Side-chain changes in a nanobody against a DUF3574 protein

Our target was the DUF3574 domain-containing protein from Fictibacillus macauensis ZFHKF-1.

Target sequence: MGQFKTGVTQGFNFTTGTNYRITVGINDGDTNCQPIPTAQALAYIERVCSVTFPNGYTVLESVTGYTDRRTGRPYVQTSFVIIVLNTTEAEVLECVSLYSQRFNQRILVERTRVDYTYYK

Starting nanobody: QVQLQESGGGLVQAGGSLRLSCAASGTISSETYMGWYRQAPGKERELVAGIGSLGAARYADSVKSRFTISRDNAKNTVYLQMNSLKPEDTAVYYCAALNLGPDFTAYWGQGTQVTVSS

The two are predicted to dock like this:
Amino acid sequence: MGQFKTGVTQGFNFTTGTNYRITVGINDGDTNCQPIPTAQALAYIERVCSVTFPNGYTVLESVTGYTDRRTGRPYVQTSFVIIVLNTTEAEVLECVSLYSQRFNQRILVERTRVDYTYYK
Amino acid sequence: QVQLQESGGGLVQAGGSLRLSCAASGTISSETYMGWYRQAPGKERELVAGIGSLGAARYADSVKSRFTISRDNAKNTVYLQMNSLKPEDTAVYYCAALNLGPDFTAYWGQGTQVTVSS
Repeated sequence: MGQFKTGVTQGFNFTTGTNYRITVGINDGDTNCQPIPTAQALAYIERVCSVTFPNGYTVLESVTGYTDRRTGRPYVQTSFVIIVLNTTEAEVLECVSLYSQRFNQRILVERTRVDYTYYK
Repeated sequence: QVQLQESGGGLVQAGGSLRLSCAASGTISSETYMGWYRQAPGKERELVAGIGSLGAARYADSVKSRFTISRDNAKNTVYLQMNSLKPEDTAVYYCAALNLGPDFTAYWGQGTQVTVSS
């Protein structure tokens, strides 16, 4: 079998990896109010991501609804969804511990096995 | 303001080991990422290793398995254990601290020379 890859690359050539999805609400977890302006919160979120995830990341602004378990009162907050491929659990933990402290919030972390590729 | 002081550099024969230390003066927040960079003559500065406050470590491919970064938060000190040194590791090694808080400030040490002879 030769060294060239004629016809072998038809369609996508996927690699298996791990995707992390991190959802960060920016209401304070005790007051259910937003103490940090949205632009400032996003700047902080992006700053941490740029250091922690050098292979790249995506941040989406979103809305999260929830109910305060003590009072039964519903709330809606601005949140950010961070999508990171090709990182480690240790780096995700570093990232979310900073967000938990900064925003005084529980941070949702989801882990999914994915097939991915970069189309050129 | 944070000042960083590197130590532990020097001359060593190939295959030998060195341990670099970087002590930070002042208070280092939990939002501070620390690391080591190096620069050889005529080359760009490159990341060697980095470590978060919880101990998550990251390494350049060229030093993986040979170098170990560690951090003592109580002493405000980061260490780089360099084993199996090669002449290609010869460079000035710089300690860096990146405060990820609202100020987003980077601090750099003055550098320490590491020279690996063949």

Every structure and every shift in binding described here came from computation, and none from measurement.

We began with P102W, in the binder's CDR3, numbering residues sequentially along each chain. The original proline rested against the target's Arg102. With P102W in place, the binder was predicted to outperform the starting design, and it became the incumbent. The tryptophan kept that contact and reached the target's Ile36, Gln40 and Tyr44 as well. The binder's Glu31 also gained a salt bridge to target Arg102, and its Phe104 settled against target Tyr44 and Val48. The broad ring may have helped by covering more surface, or losing the proline may have let the loop sit differently.

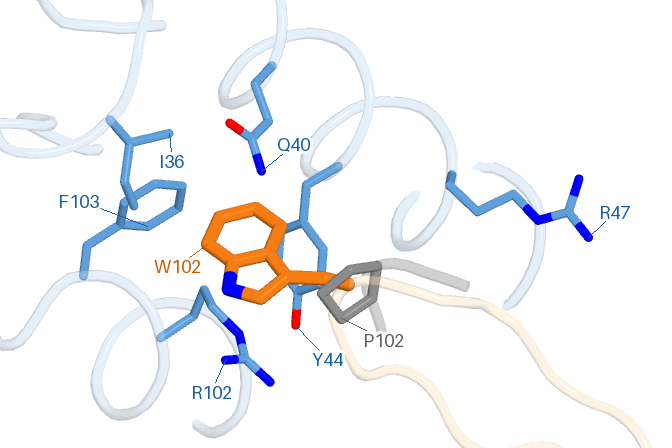
P102W, with the old side chain in gray, the new one in orange and target residues, including Ile36, Gln40, Tyr44 and Arg102, in blue. Dashes in these pictures mark polar contacts in a single prediction; the text counts only contacts that most of the models share.

Next came W102S, which removed the ring lying across the target's Ile36, Gln40, Tyr44 and Arg102. In silico, this variant's affinity was on par with the incumbent's, and the tryptophan stayed. Serine only grazed target Tyr44, and the salt bridge from binder Glu31 disappeared. The contacts don't explain why that cost so little, but the result suggests that the earlier gain owed something to removing proline.

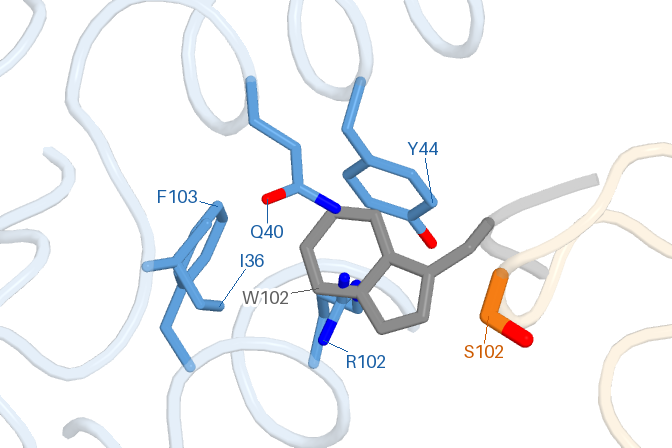
W102S beside target Ile36, Gln40, Tyr44 and Arg102.

S30H/S53L replaced two binder serines. Ser30, in CDR1, hydrogen-bonded to the target's Gln101, while Ser53, in CDR2, bonded through its backbone to the target's Glu94. Predicted engagement of the target waned, and the pair was dropped. Both bonds survived, and the histidine even added packing against Gln101, so the contacts offer no explanation, and we cannot say which change was responsible.

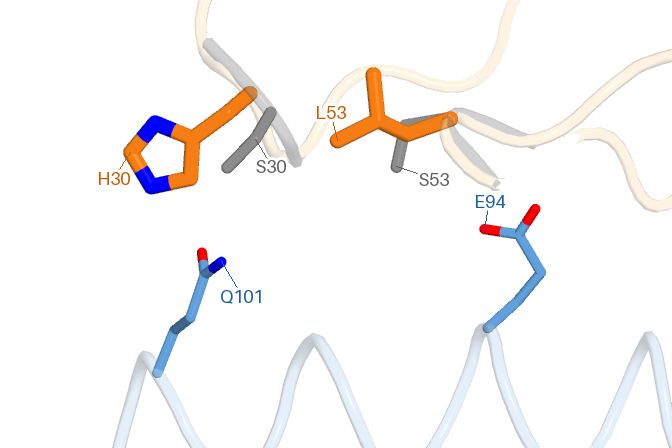
S30H/S53L with target Glu94 and Gln101.

G52A added a methyl group to a CDR2 glycine that only brushed the target's Glu94. With G52A in place, the modelled binder underperformed the incumbent. The alanine did pack against Glu94, but an extra contact need not be a benefit. The binder's residues 53 through 56 all held that glutamate through their backbone, and glycine probably supplied the room or the unusual backbone angles that this arrangement needed.

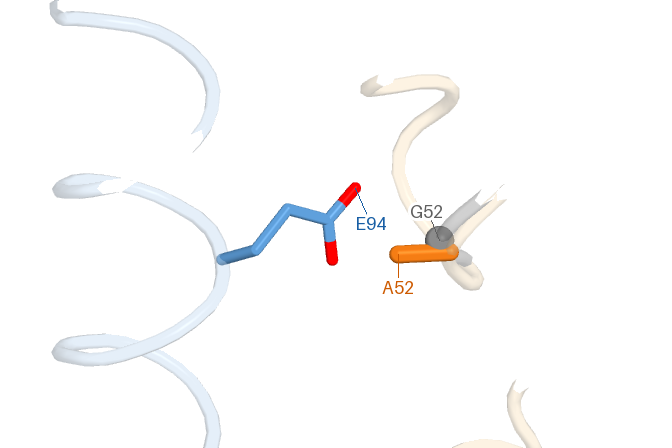
G52A next to target Glu94.

In S30R/A56Q, the binder gave up the serine bonded to target Gln101 and a CDR2 alanine that nestled against target Ala90, Glu91 and Glu94, with a backbone hydrogen bond to the last. The variant's computed affinity fell far below the incumbent's. No reliable bound arrangement emerged, so there were no new contacts to read. Glutamine may have been too long for the alanine's snug site, although the arginine could equally have been at fault.

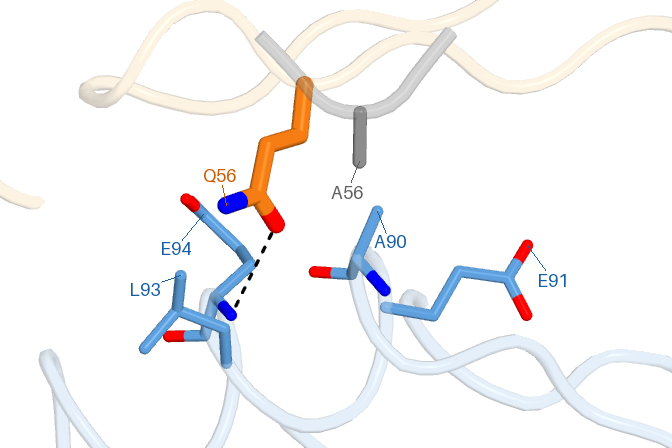
A56Q among target Ala90, Glu91, Leu93 and Glu94.

S30D/L98I again replaced the serine facing target Gln101, this time along with the binder's Leu98, a CDR3 residue that leaned on target Val51. Predicted engagement persisted about unchanged, and the incumbent stood. Neither new residue kept a consistent contact with the target. I would infer that the serine's hydrogen bond and the leucine's packing were both fairly dispensable, unless the two changes offset each other.

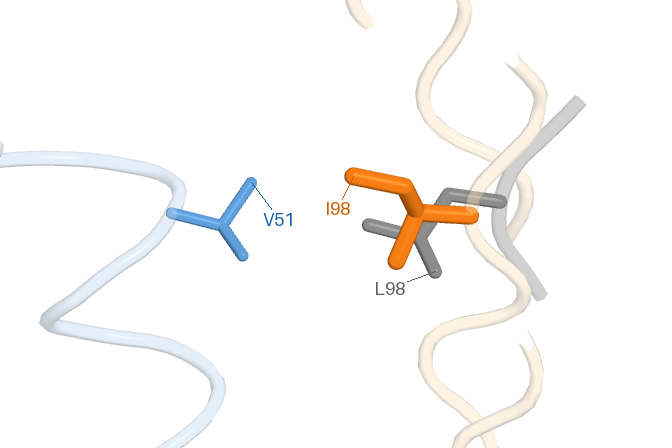
L98I near target Val51.

G52K put a long, positively charged side chain where the binder's glycine skimmed target Glu94. With G52K in place, the binder was predicted to underperform the incumbent by a wide margin, and the complex could not be modelled with confidence. Lysine beside glutamate looks attractive on paper, but a salt bridge needs space in which to form. As with alanine, the likely problem was having a side chain here at all.

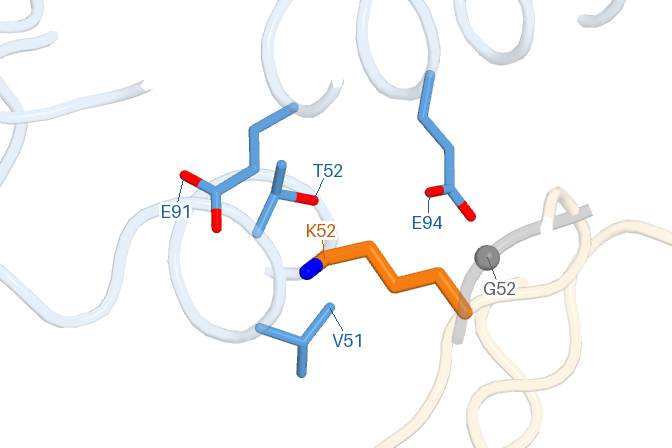
G52K amid target Val51, Thr52, Glu91 and Glu94.

G52K/W102Q combined that same replacement of the glycine near target Glu94 with a change to the tryptophan covering target Ile36, Gln40, Tyr44 and Arg102. In silico, affinity declined steeply relative to the incumbent, again without a trustworthy model of the complex. Since the lysine had done as much alone, this told us little about glutamine at binder position 102, except that it provided no rescue.

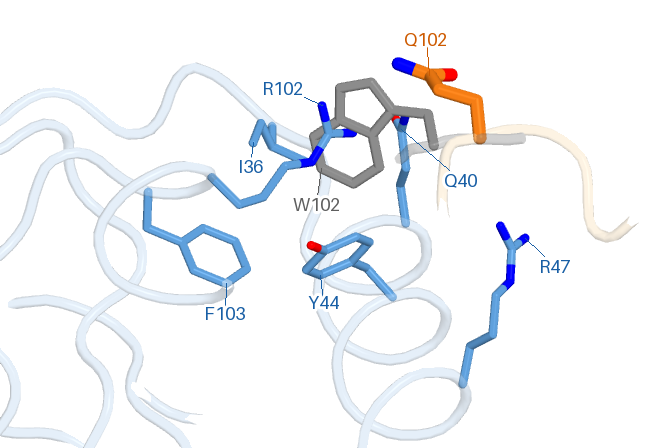
W102Q with target Ile36, Gln40, Tyr44 and Arg102.

L54F/F104Y touched two loops. In CDR2, the binder's Leu54 packed against target Leu93 and Glu94 and made a backbone hydrogen bond to Glu94. In CDR3, its Phe104 lay against target Tyr44, Arg47 and Val48. Predicted engagement intensified, and this variant became the incumbent, carrying Trp102 with it.

The new Phe54 kept its hold on Glu94 and traded Leu93 for the target's Ser97 and Leu98, farther along the helix, while Tyr104 packed only against Arg47. The binder's Glu31 picked up a hydrogen bond and packing with target Tyr44, and the backbone bond from binder Leu100 moved from Tyr44 to Arg47. A salt bridge from binder Arg58 to target Glu91 was lost, as was the contact of binder Leu98 with target Val51. The phenyl ring plausibly fitted the helix surface better, but this variant alone could not divide the credit.

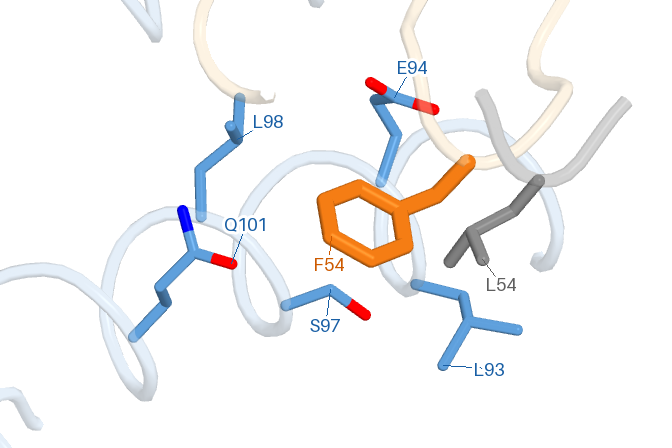
L54F against target Leu93, Glu94, Ser97 and Leu98.

G52D introduced a negative charge at the binder glycine that lay just within reach of target Glu94. With G52D in place, the binder was expected to fall far short of the incumbent, and no dependable bound structure was found. Repulsion from the glutamate may have contributed, but neutral and positive side chains had also lost here, so crowding or backbone strain was the more general explanation.

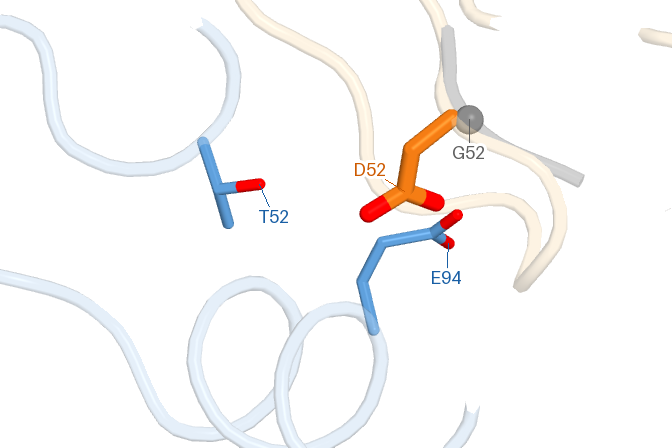
G52D laid onto the earlier design's pose, with target Thr52 and Glu94.

F54L restored leucine in place of the binder phenylalanine that contacted target Glu94, Ser97 and Leu98, leaving Tyr104 as it was. In silico, affinity declined relative to the incumbent, so Phe54 stayed. The leucine kept the backbone bond and went back to packing on Leu93 and Glu94, and binder Leu100 picked up target Val51. This reversal isolated position 54. Phenylalanine was preferred in its own right, probably because its ring reached Ser97 and Leu98. The contribution of Tyr104 remained unknown.

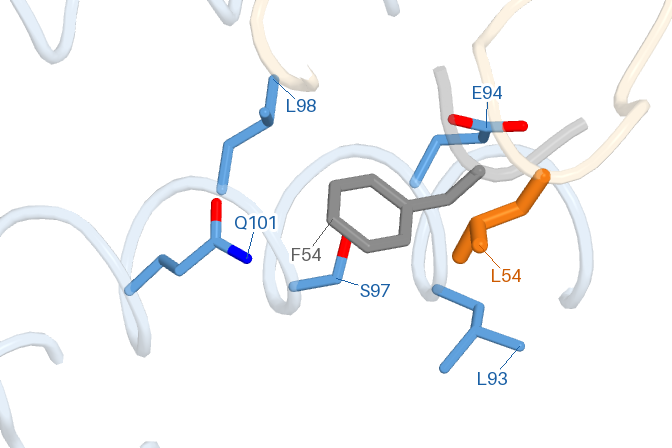
F54L with target Leu93, Glu94, Ser97 and Leu98.

L100F/W102L moved aromatic bulk along CDR3. The binder's Leu100 had packed against target Val48 and bonded through its backbone to Arg47, while Trp102 spanned target Ile36, Gln40, Tyr44 and Arg102. Modelled engagement waned, and neither change was kept. Phe100 retained the backbone bond and touched the target's Tyr44, Arg47, Val48, Val51 and Leu98, and binder Arg58 regained its salt bridge to target Glu91. Leu102, however, made only glancing contact with target Arg47. Blaming the lost tryptophan is tempting, yet serine had been tolerated there in an earlier incumbent. The larger residue at position 100 may instead have strained the fit, and the pair left that unresolved.

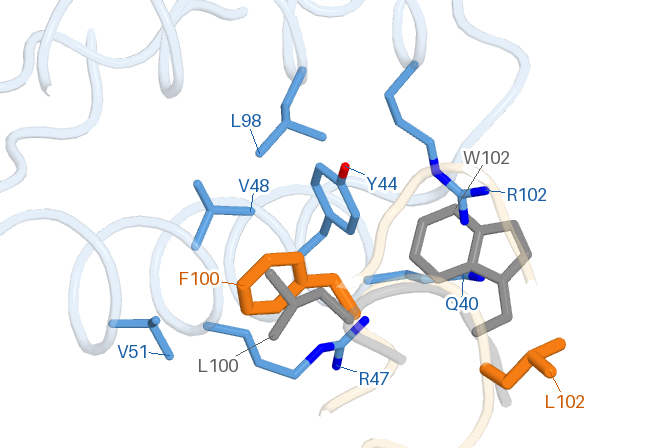
L100F/W102L with target Tyr44, Arg47, Val48, Val51, Leu98 and Arg102.

E31L replaced a CDR1 glutamate that hydrogen-bonded to target Tyr44, packed against Tyr44 and Leu98, and formed a salt bridge with target Arg102. With E31L in place, the binder was predicted to underperform the incumbent badly, and its placement on the target became uncertain. Leucine can pack, but it cannot accept a hydrogen bond or balance a charge. Because the salt bridge had vanished at little cost in W102S, the damage probably reflected losing the carboxylate's polar interactions as a whole.

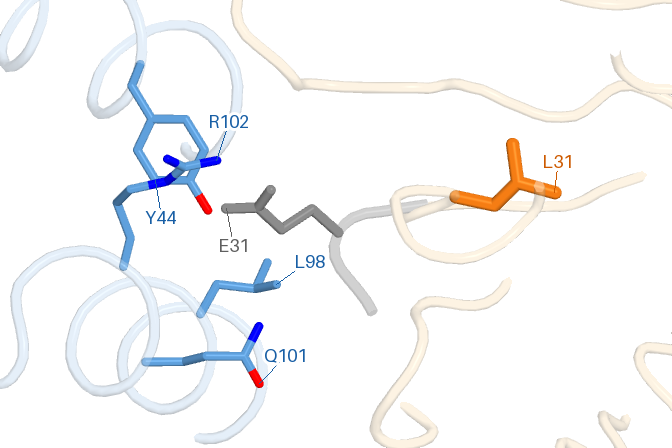
E31L laid onto the earlier design's pose, with target Tyr44, Leu98, Gln101 and Arg102.

G52H/Y104Q changed both the binder glycine at the edge of target Glu94 and the tyrosine resting on target Arg47. The variant's computed affinity dropped far below the incumbent's, with no convincing complex to inspect. Given the other results at position 52, histidine alone could have accounted for this, so glutamine at position 104 could not be judged separately.

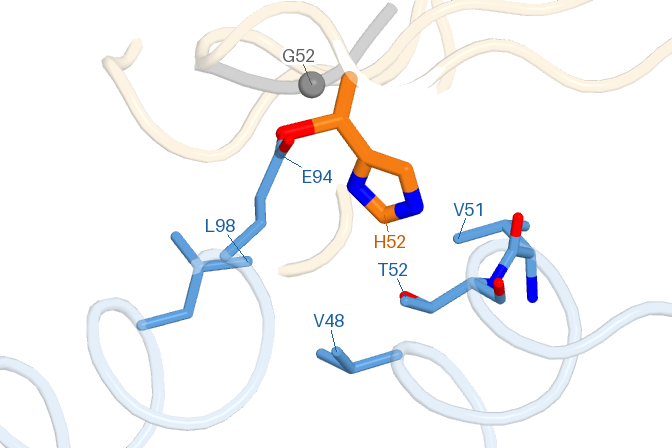
G52H surrounded by target Val48, Val51, Thr52, Glu94 and Leu98.

S53R/Y104D replaced the binder serine whose backbone bonded to target Glu94, together with the tyrosine on target Arg47. Predicted engagement waned sharply, and the model settled on no credible binding mode. Each new charge was opposite to that of its target neighbour, but that was evidently not enough. Arginine may have crowded the CDR2 turn, or aspartate may have been a poor substitute for a ring lying against Arg47.

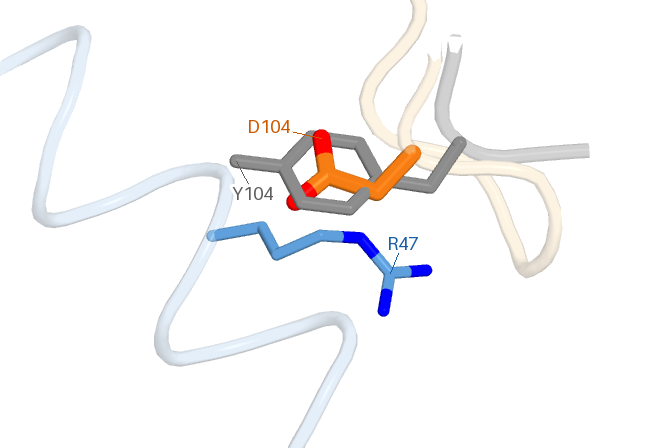
Y104D laid onto the earlier design's pose, beside target Arg47.

S30I put a branched, nonpolar side chain in place of the binder serine that hydrogen-bonded to target Gln101. With S30I in place, the binder was predicted to outperform the incumbent, and the change was kept. Isoleucine packed against Gln101 without the hydrogen bond. The binder's Leu100 gained packing with target Arg47 and Val51, while its Glu31 lost touch with target Leu98. Glutamine has a nonpolar stem, and covering it may have been worth more than an exposed bond that water could easily replace.

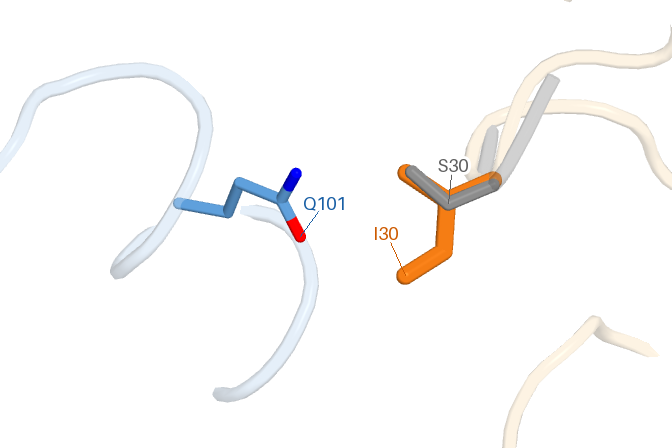
S30I against target Gln101.

That made S30I/L54F/P102W/F104Y the best design overall, predicted to bind far better than the starting nanobody, with a confidently modelled interface.

Final nanobody: QVQLQESGGGLVQAGGSLRLSCAASGTISIETYMGWYRQAPGKERELVAGIGSFGAARYADSVKSRFTISRDNAKNTVYLQMNSLKPEDTAVYYCAALNLGWDYTAYWGQGTQVTVSS

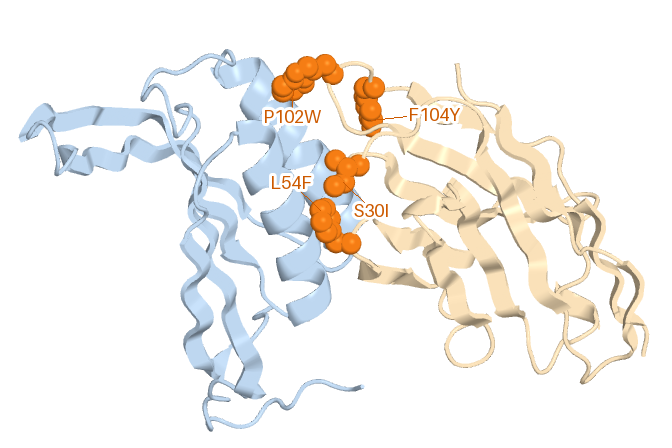
The whole final complex, with the target in pale blue, the binder in pale orange and the side chains that differ from the start as orange spheres.

So what did this target want? On its largely helical site, the predictions favored a compact CDR2 turn, with glycine at binder position 52 and the backbone of residues 53 through 56 holding target Glu94. They favored phenylalanine at 54, reaching target Ser97 and Leu98, glutamate at 31, facing target Tyr44 and Arg102, and isoleucine at 30, against target Gln101. In CDR3, the best design set Leu100 against target Arg47, Val48 and Val51, and an aromatic ring at 104 against Arg47. Tryptophan at 102 was favored over proline, although serine did about as well.

The predictions argued most clearly against any of the side chains tried at binder position 52, and against trading Glu31 for a nonpolar residue. Longer residues at 53 and 56, a ring at 100 and small polar residues at 104 also appeared in losing variants, though only in pairs, so those warnings are weaker. Throughout, the models favored preserving the fit of the loops over simply adding contacts or placing opposite charges side by side.